# Substitutions in a minibinder against a DUF6916 domain

A glutamate stands among the valines and phenylalanines on a sheet surface of the DUF6916 domain-containing protein from Sphingomonadales. This surface and a neighbouring loop form the site for an 89-residue minibinder. All structures and binding outcomes here are computational estimates, and none has been measured.

Target sequence: MTNQPDAAPRPMTLELFQREVGGCFTISFTDARFDLHLREAQALKYHDPQIHARHPFSLLFVCADQRVLNQGTYAIDHERLGRLEIFIVPVGADASGVEYEAVFN

Starting binder: QREVDVDFLLGAEEREGGFEAAIAYVASFPDSKILAAFRKRSDEDIRKAIELFKLLAGSIEVTDGASAYSELKLYNLAAELEDILKERQ

This is the structural model for those sequences.
């Protein structure tokens, strides 16, 4: 069994999310649960090494629930990544659900 | 409802409050839809969009998650559009 010391918060990297494409990220409220499925994790074309410590990337989530969450930062749970805080924006809605986008730089 | 109005975007500089409206409009679509709409347009329209998106991004004072999201999205869309022009050459 390998002991790991308590570490600084895990950096949010593109590679971390790319492994979880297709996975479920959950936002829970007292009376509601929104299951966001990660459809895409992609590096952005725009990158300024003088500004960005990490290569910027985007996530696209799809949620079957027709109710639209306002843009904002939510606590989002994932079985392997744990509890994350992510700013998301609703960018589309149709009969199959609502799309949400997040960007990291 | 589901289609990006390219002419609305390209006219942003000529309307009072047009920059704020264009920033919000872009933020309401996935990048793929914006890019798909411009793939159907002339090189001239794409060049106008590149300059506009850089101008919109440059006008944003980044103070919170929403302004950071919009700034990064706009700069990235400009870079993506530049690549589309390169593909056409």

Binder helix 5 supplies most of the starting contacts. Its Y69 and K73 meet that glutamate, target E101, while L72 through D83 lie along the target loop containing L44, K45 and Y46. Below, residues belong to the binder unless marked as the target's. Each step is compared with the baseline, the best design so far.

1. Y69->V with N76->L is predicted to destabilize the complex severely. In the baseline, Y69 covers target F87, V89 and V103 and hydrogen-bonds to target E101, while N76 bonds to the target loop's backbone. The variant has no reliable pose. Neither new side chain can form those bonds, but the blame cannot be divided between them.

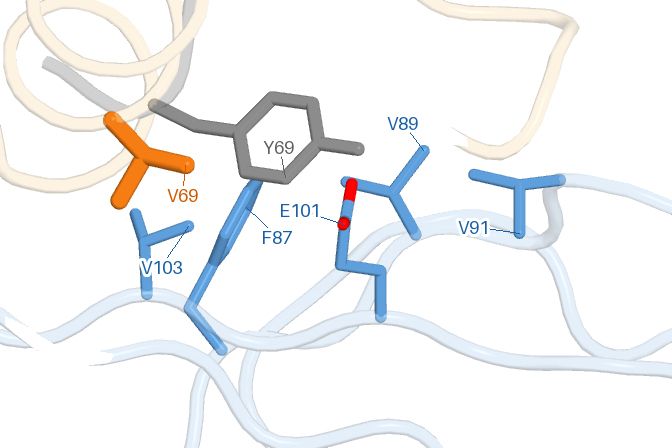
Y69->V, laid onto the earlier pose, with the old side chain gray, the new one orange, and target F87, V89, E101 and V103 blue. The close-ups each come from a single predicted structure, whose polar contacts are dashed; the description keeps to bonds found in a majority of the models.

2. F29->E with E80->R gives much lower predicted affinity. Position 29 still grazes target V91, and position 80 still rests against target K45, so the contacts do not explain the loss. Repulsion between the new arginine and that lysine is one possibility.

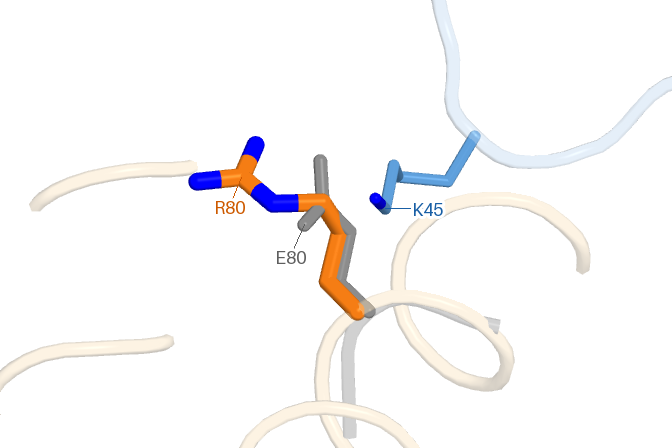
E80->R beside target K45.

3. F29->H with D31->T is predicted to stabilize the complex. D31, in helix 3, holds a negative charge near target E101, whereas neutral threonine hydrogen-bonds to it. Loop position 29 remains marginal to target V91. Trading repulsion for a bond is the likelier cause, although neither substitution is tested alone. Both enter the baseline.

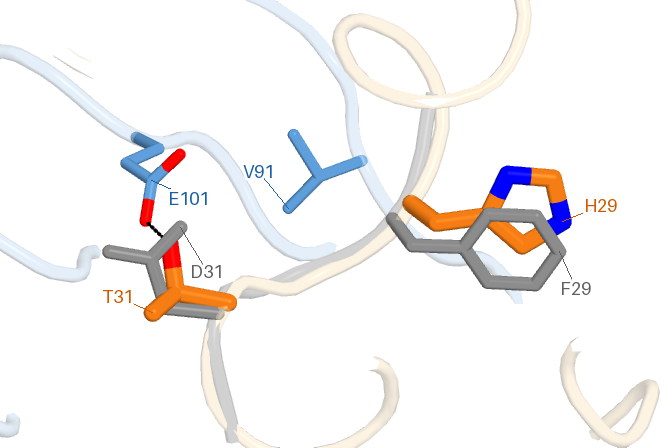
D31->T and F29->H with target V91 and E101.

4. S70->N leaves predicted affinity about the same. Neither side chain at this helix 5 position makes a lasting contact with the target, and serine stays.

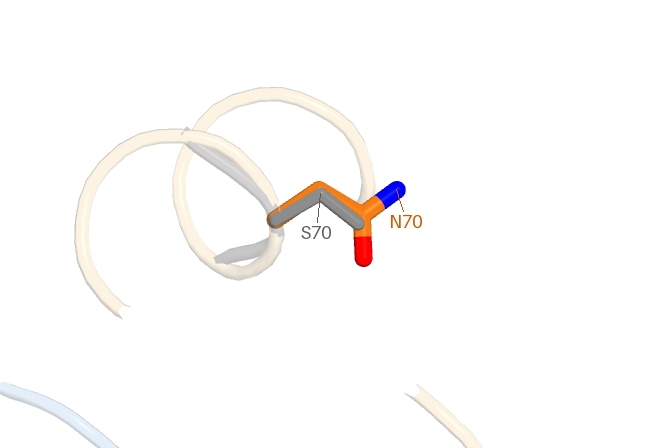
S70->N, with no target residue near enough to draw.

5. L72->R with E80->R lowers predicted affinity sharply. R72 gives up leucine's contacts with target L44 and Y46 and bonds to the backbone of target V103. R80 leaves target K45 for target Q42, A43 and L44. The pose shifts, separating Y75 from target Y46. The new hydrogen bonds apparently cannot repay the disturbed packing, and the pair is dropped.

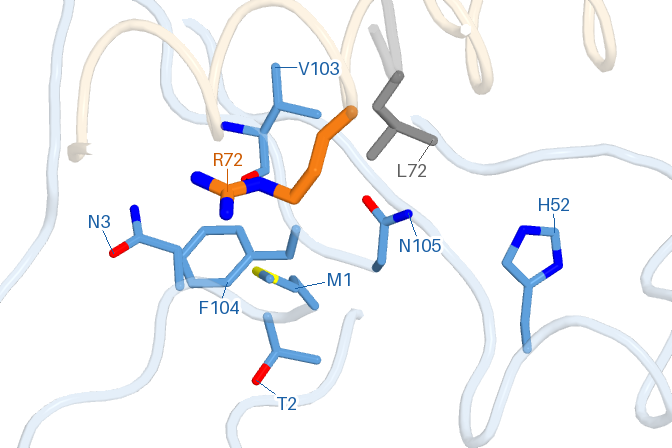
L72->R near target H52, V103, F104 and N105.

6. L72->F is predicted to destabilize the complex greatly. The ring retains leucine's neighbours, target L44, Y46, V103 and N105, and also reaches target H52 and P56. Touching more residues need not mean fitting better: this recess may suit a branched side chain more than a broad, rigid ring. Leucine stays.

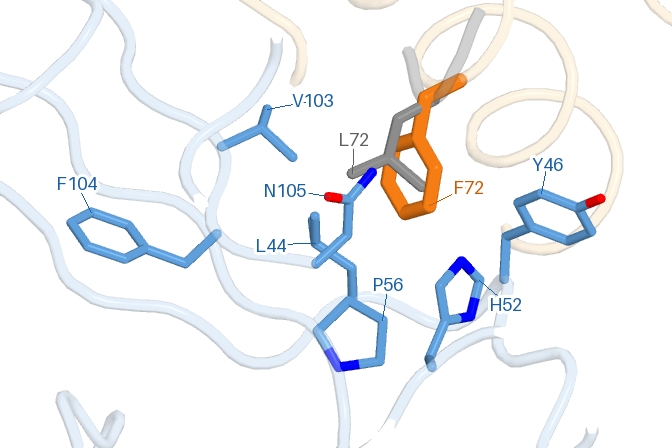
L72->F among target L44, Y46, H52, P56 and V103.

7. Q1->E has little effect on predicted affinity. The terminal glutamine only brushes target A93 and D94, so little is lost when glutamate makes no steady contact. The baseline stands.

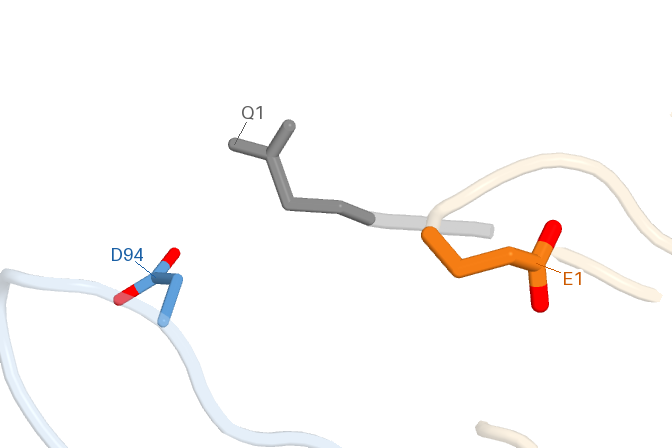
Q1->E near target D94.

8. A66->G with Y75->A leaves predicted stability essentially unchanged. Position 66 remains at the fringe of target Q71 and F87, and alanine at 75 still meets target Y46. The tyrosine ring therefore seems dispensable, unless the two effects cancel. Neither substitution is kept.

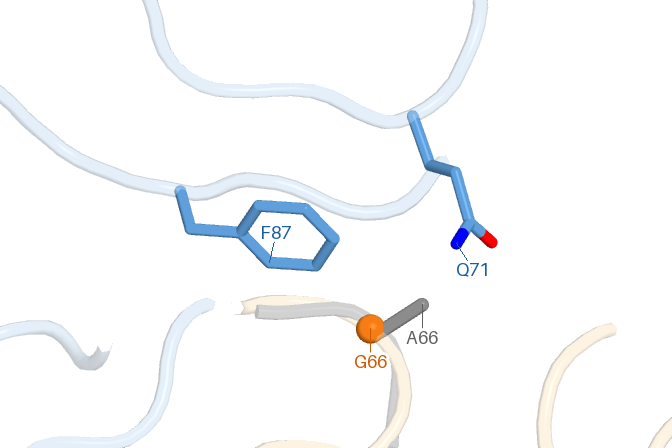
A66->G near target Q71 and F87.

9. A66->M raises predicted affinity. From helix 5, alanine scarcely reaches target Q71 and F87, but methionine lies against both and against target V89. Its long, flexible side chain probably covers hydrophobic surface that alanine leaves open. Elsewhere, T31 gains a backbone hydrogen bond to target E101, and A68 meets target M1. M66 joins the baseline.

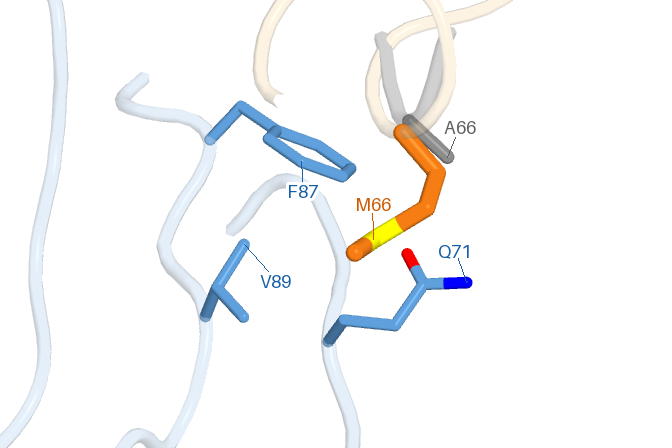
A66->M with target Q71, F87 and V89.

10. A79->F makes no appreciable difference to predicted affinity. Both side chains lean on target K45 and Y46, so the added bulk finds no new partner. Alanine is retained.

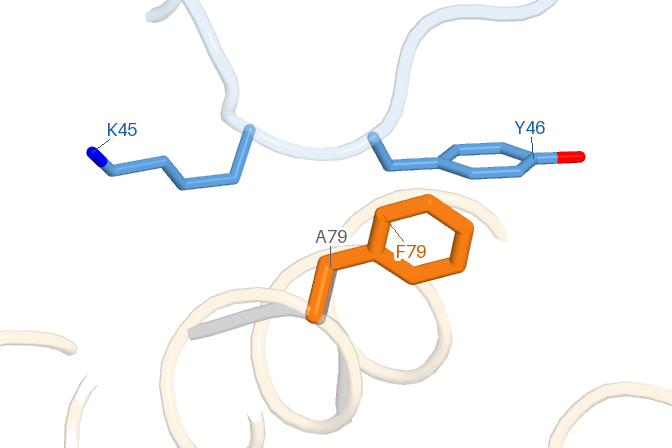
A79->F beside target K45 and Y46.

11. Y75->W is predicted to be roughly neutral. Tryptophan contacts target Y46 as tyrosine does, while A68 loses touch with the target's N-terminus and D83 loses packing against target K45. A larger ring appears to offer no net benefit and is not adopted.

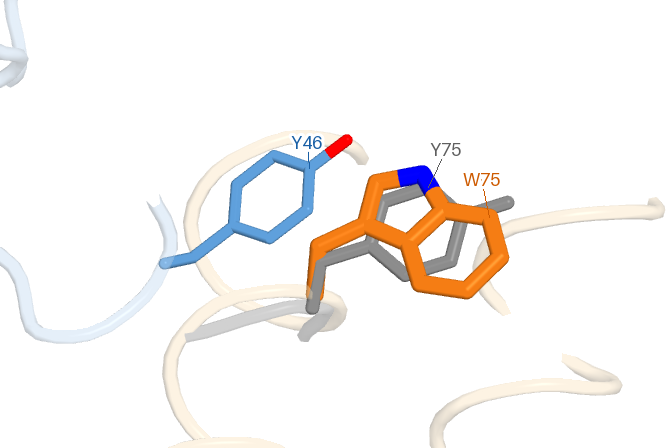
Y75->W beside target Y46.

12. P30->K is predicted to stabilize the complex. Proline in this loop contacts only target V91. Lysine adds contacts with target L60 and E99, a salt bridge to the latter, and a backbone-to-backbone hydrogen bond with target V91. Unlike proline, it has a backbone NH and more freedom to align with a strand. These gains presumably outweigh the nearby positive charge of target R39, and K30 is carried forward.

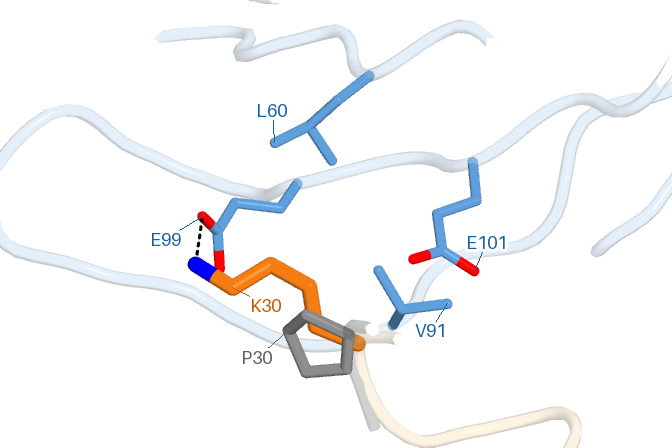
P30->K with target L60, V91, E99 and E101.

13. A68->G with K73->P gives far lower predicted affinity. The salt bridge from K73 to target E101 disappears, as do the bonds from T31 to that glutamate and the contact of M66 with target Q71. G68 gains a backbone bond with target M1, but glycine and proline both tend to weaken helices, so either may contribute. Both are discarded.

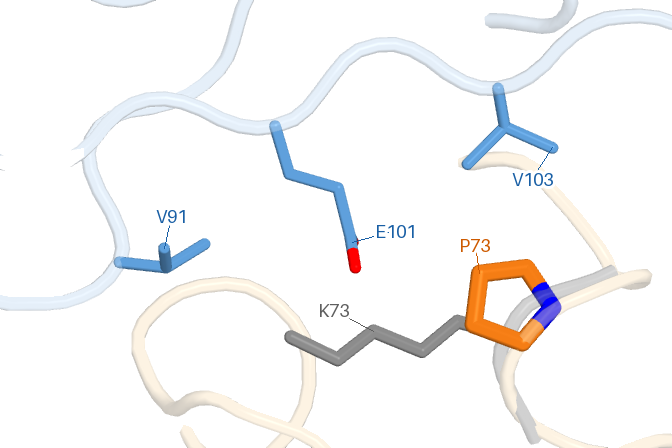
K73->P near target V91, E101 and V103.

14. A79->D leaves predicted affinity about level. Like alanine, aspartate sits against target K45 and Y46, and it forms no salt bridge with the lysine despite its opposite charge. The baseline is unchanged.

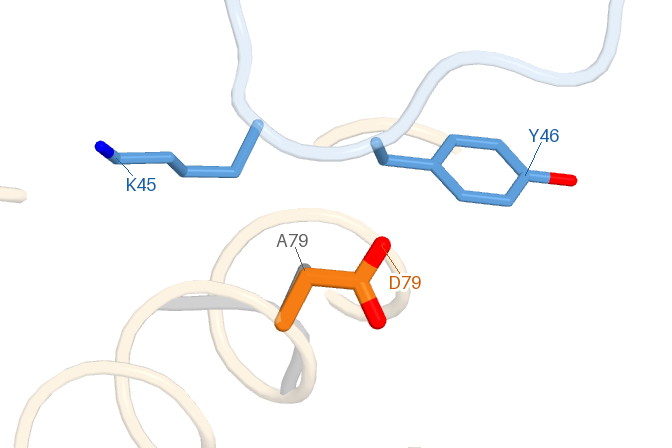
A79->D beside target K45 and Y46.

15. A27->G with L72->R is predicted to destabilize the complex. Position 27, in helix 2, only skims target V89 and V91 in either form. Here arginine keeps most of leucine's neighbours and hydrogen-bonds to target H52, N105 and the Y46 backbone. Partly burying a charge may cost more than these bonds return, though glycine could also loosen its helix. Neither is kept.

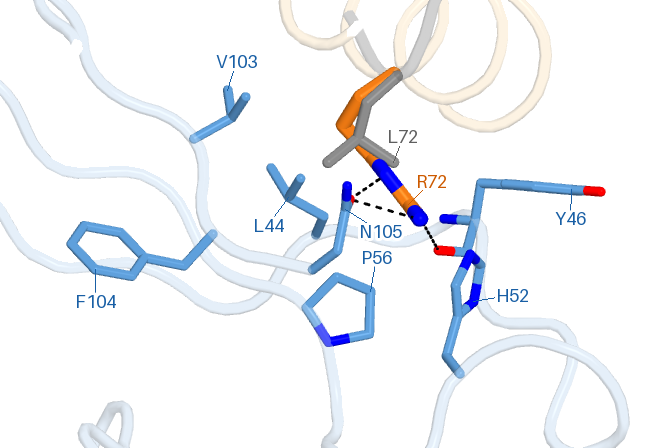
L72->R among target L44, Y46, H52, V103 and N105.

16. H29->F with K73->Y reduces predicted affinity steeply. Position 29 stays peripheral, but tyrosine at 73 replaces the salt bridge to target E101 with a glancing contact, and T31 loses its backbone bond to that residue. As in step 13, this suggests that the lysine matters, although the second substitution prevents a firm assignment. The baseline holds.

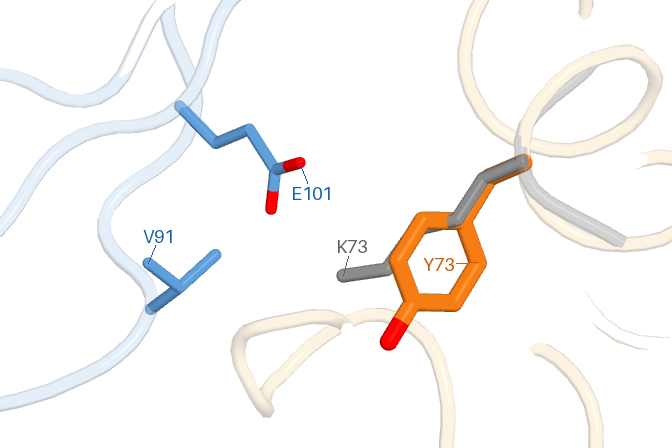
K73->Y near target V91 and E101.

17. Y69->H is predicted to leave the complex about as stable. Histidine loses the hydrogen bond to target E101 but still covers target F87, V89, E101 and V103, and adds target A102. A ring on this surface may thus matter more than the hydroxyl. Tyrosine remains.

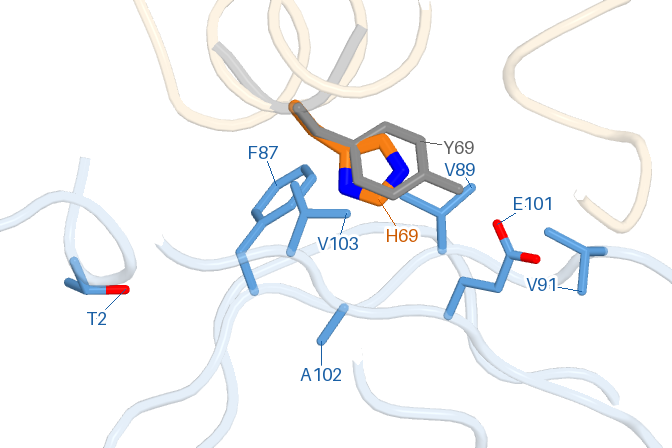
Y69->H over target F87, V89, E101, A102 and V103.

The best design carries F29->H, P30->K, D31->T and A66->M. Its predicted affinity is much higher than that of the starting binder, and its interface is modelled with confidence.

Final binder: QREVDVDFLLGAEEREGGFEAAIAYVASHKTSKILAAFRKRSDEDIRKAIELFKLLAGSIEVTDGMSAYSELKLYNLAAELEDILKERQ

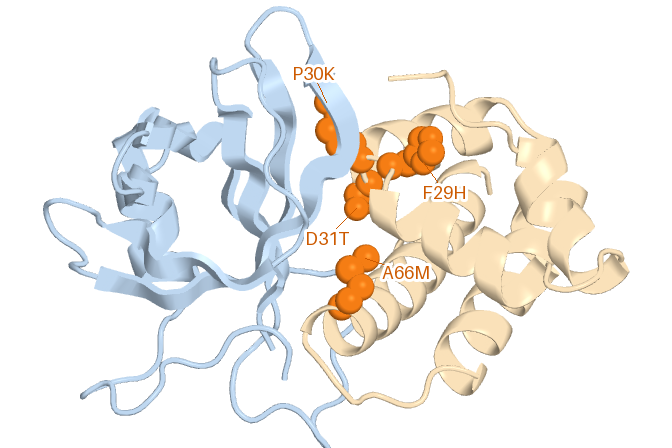
The final complex, with the target pale blue, the binder pale orange, and side chains that differ from the start as orange spheres.

The predictions favor a binder that surrounds target E101 with complementary partners: lysine at 73 for a salt bridge, and a neutral hydrogen-bonding residue such as threonine at 31 in place of an acid. Next to these, lysine at 30 pairs with target E99 and bonds through its backbone to target V91. The hydrophobic patch at target F87 and V89 is best served by a long nonpolar side chain at 66 and a ring, tyrosine or histidine, at 69.

Along the target loop, the predictions favor leucine at 72 and, on less direct evidence, asparagine at 76 to bond with the backbone. Positions 1, 70, 75 and 79 tolerate the substitutions tried. Phenylalanine at 72 is the clearest thing to avoid. Paired substitutions also argue against arginine at 72 or 80, removal of the charge at 73, and proline within helix 5.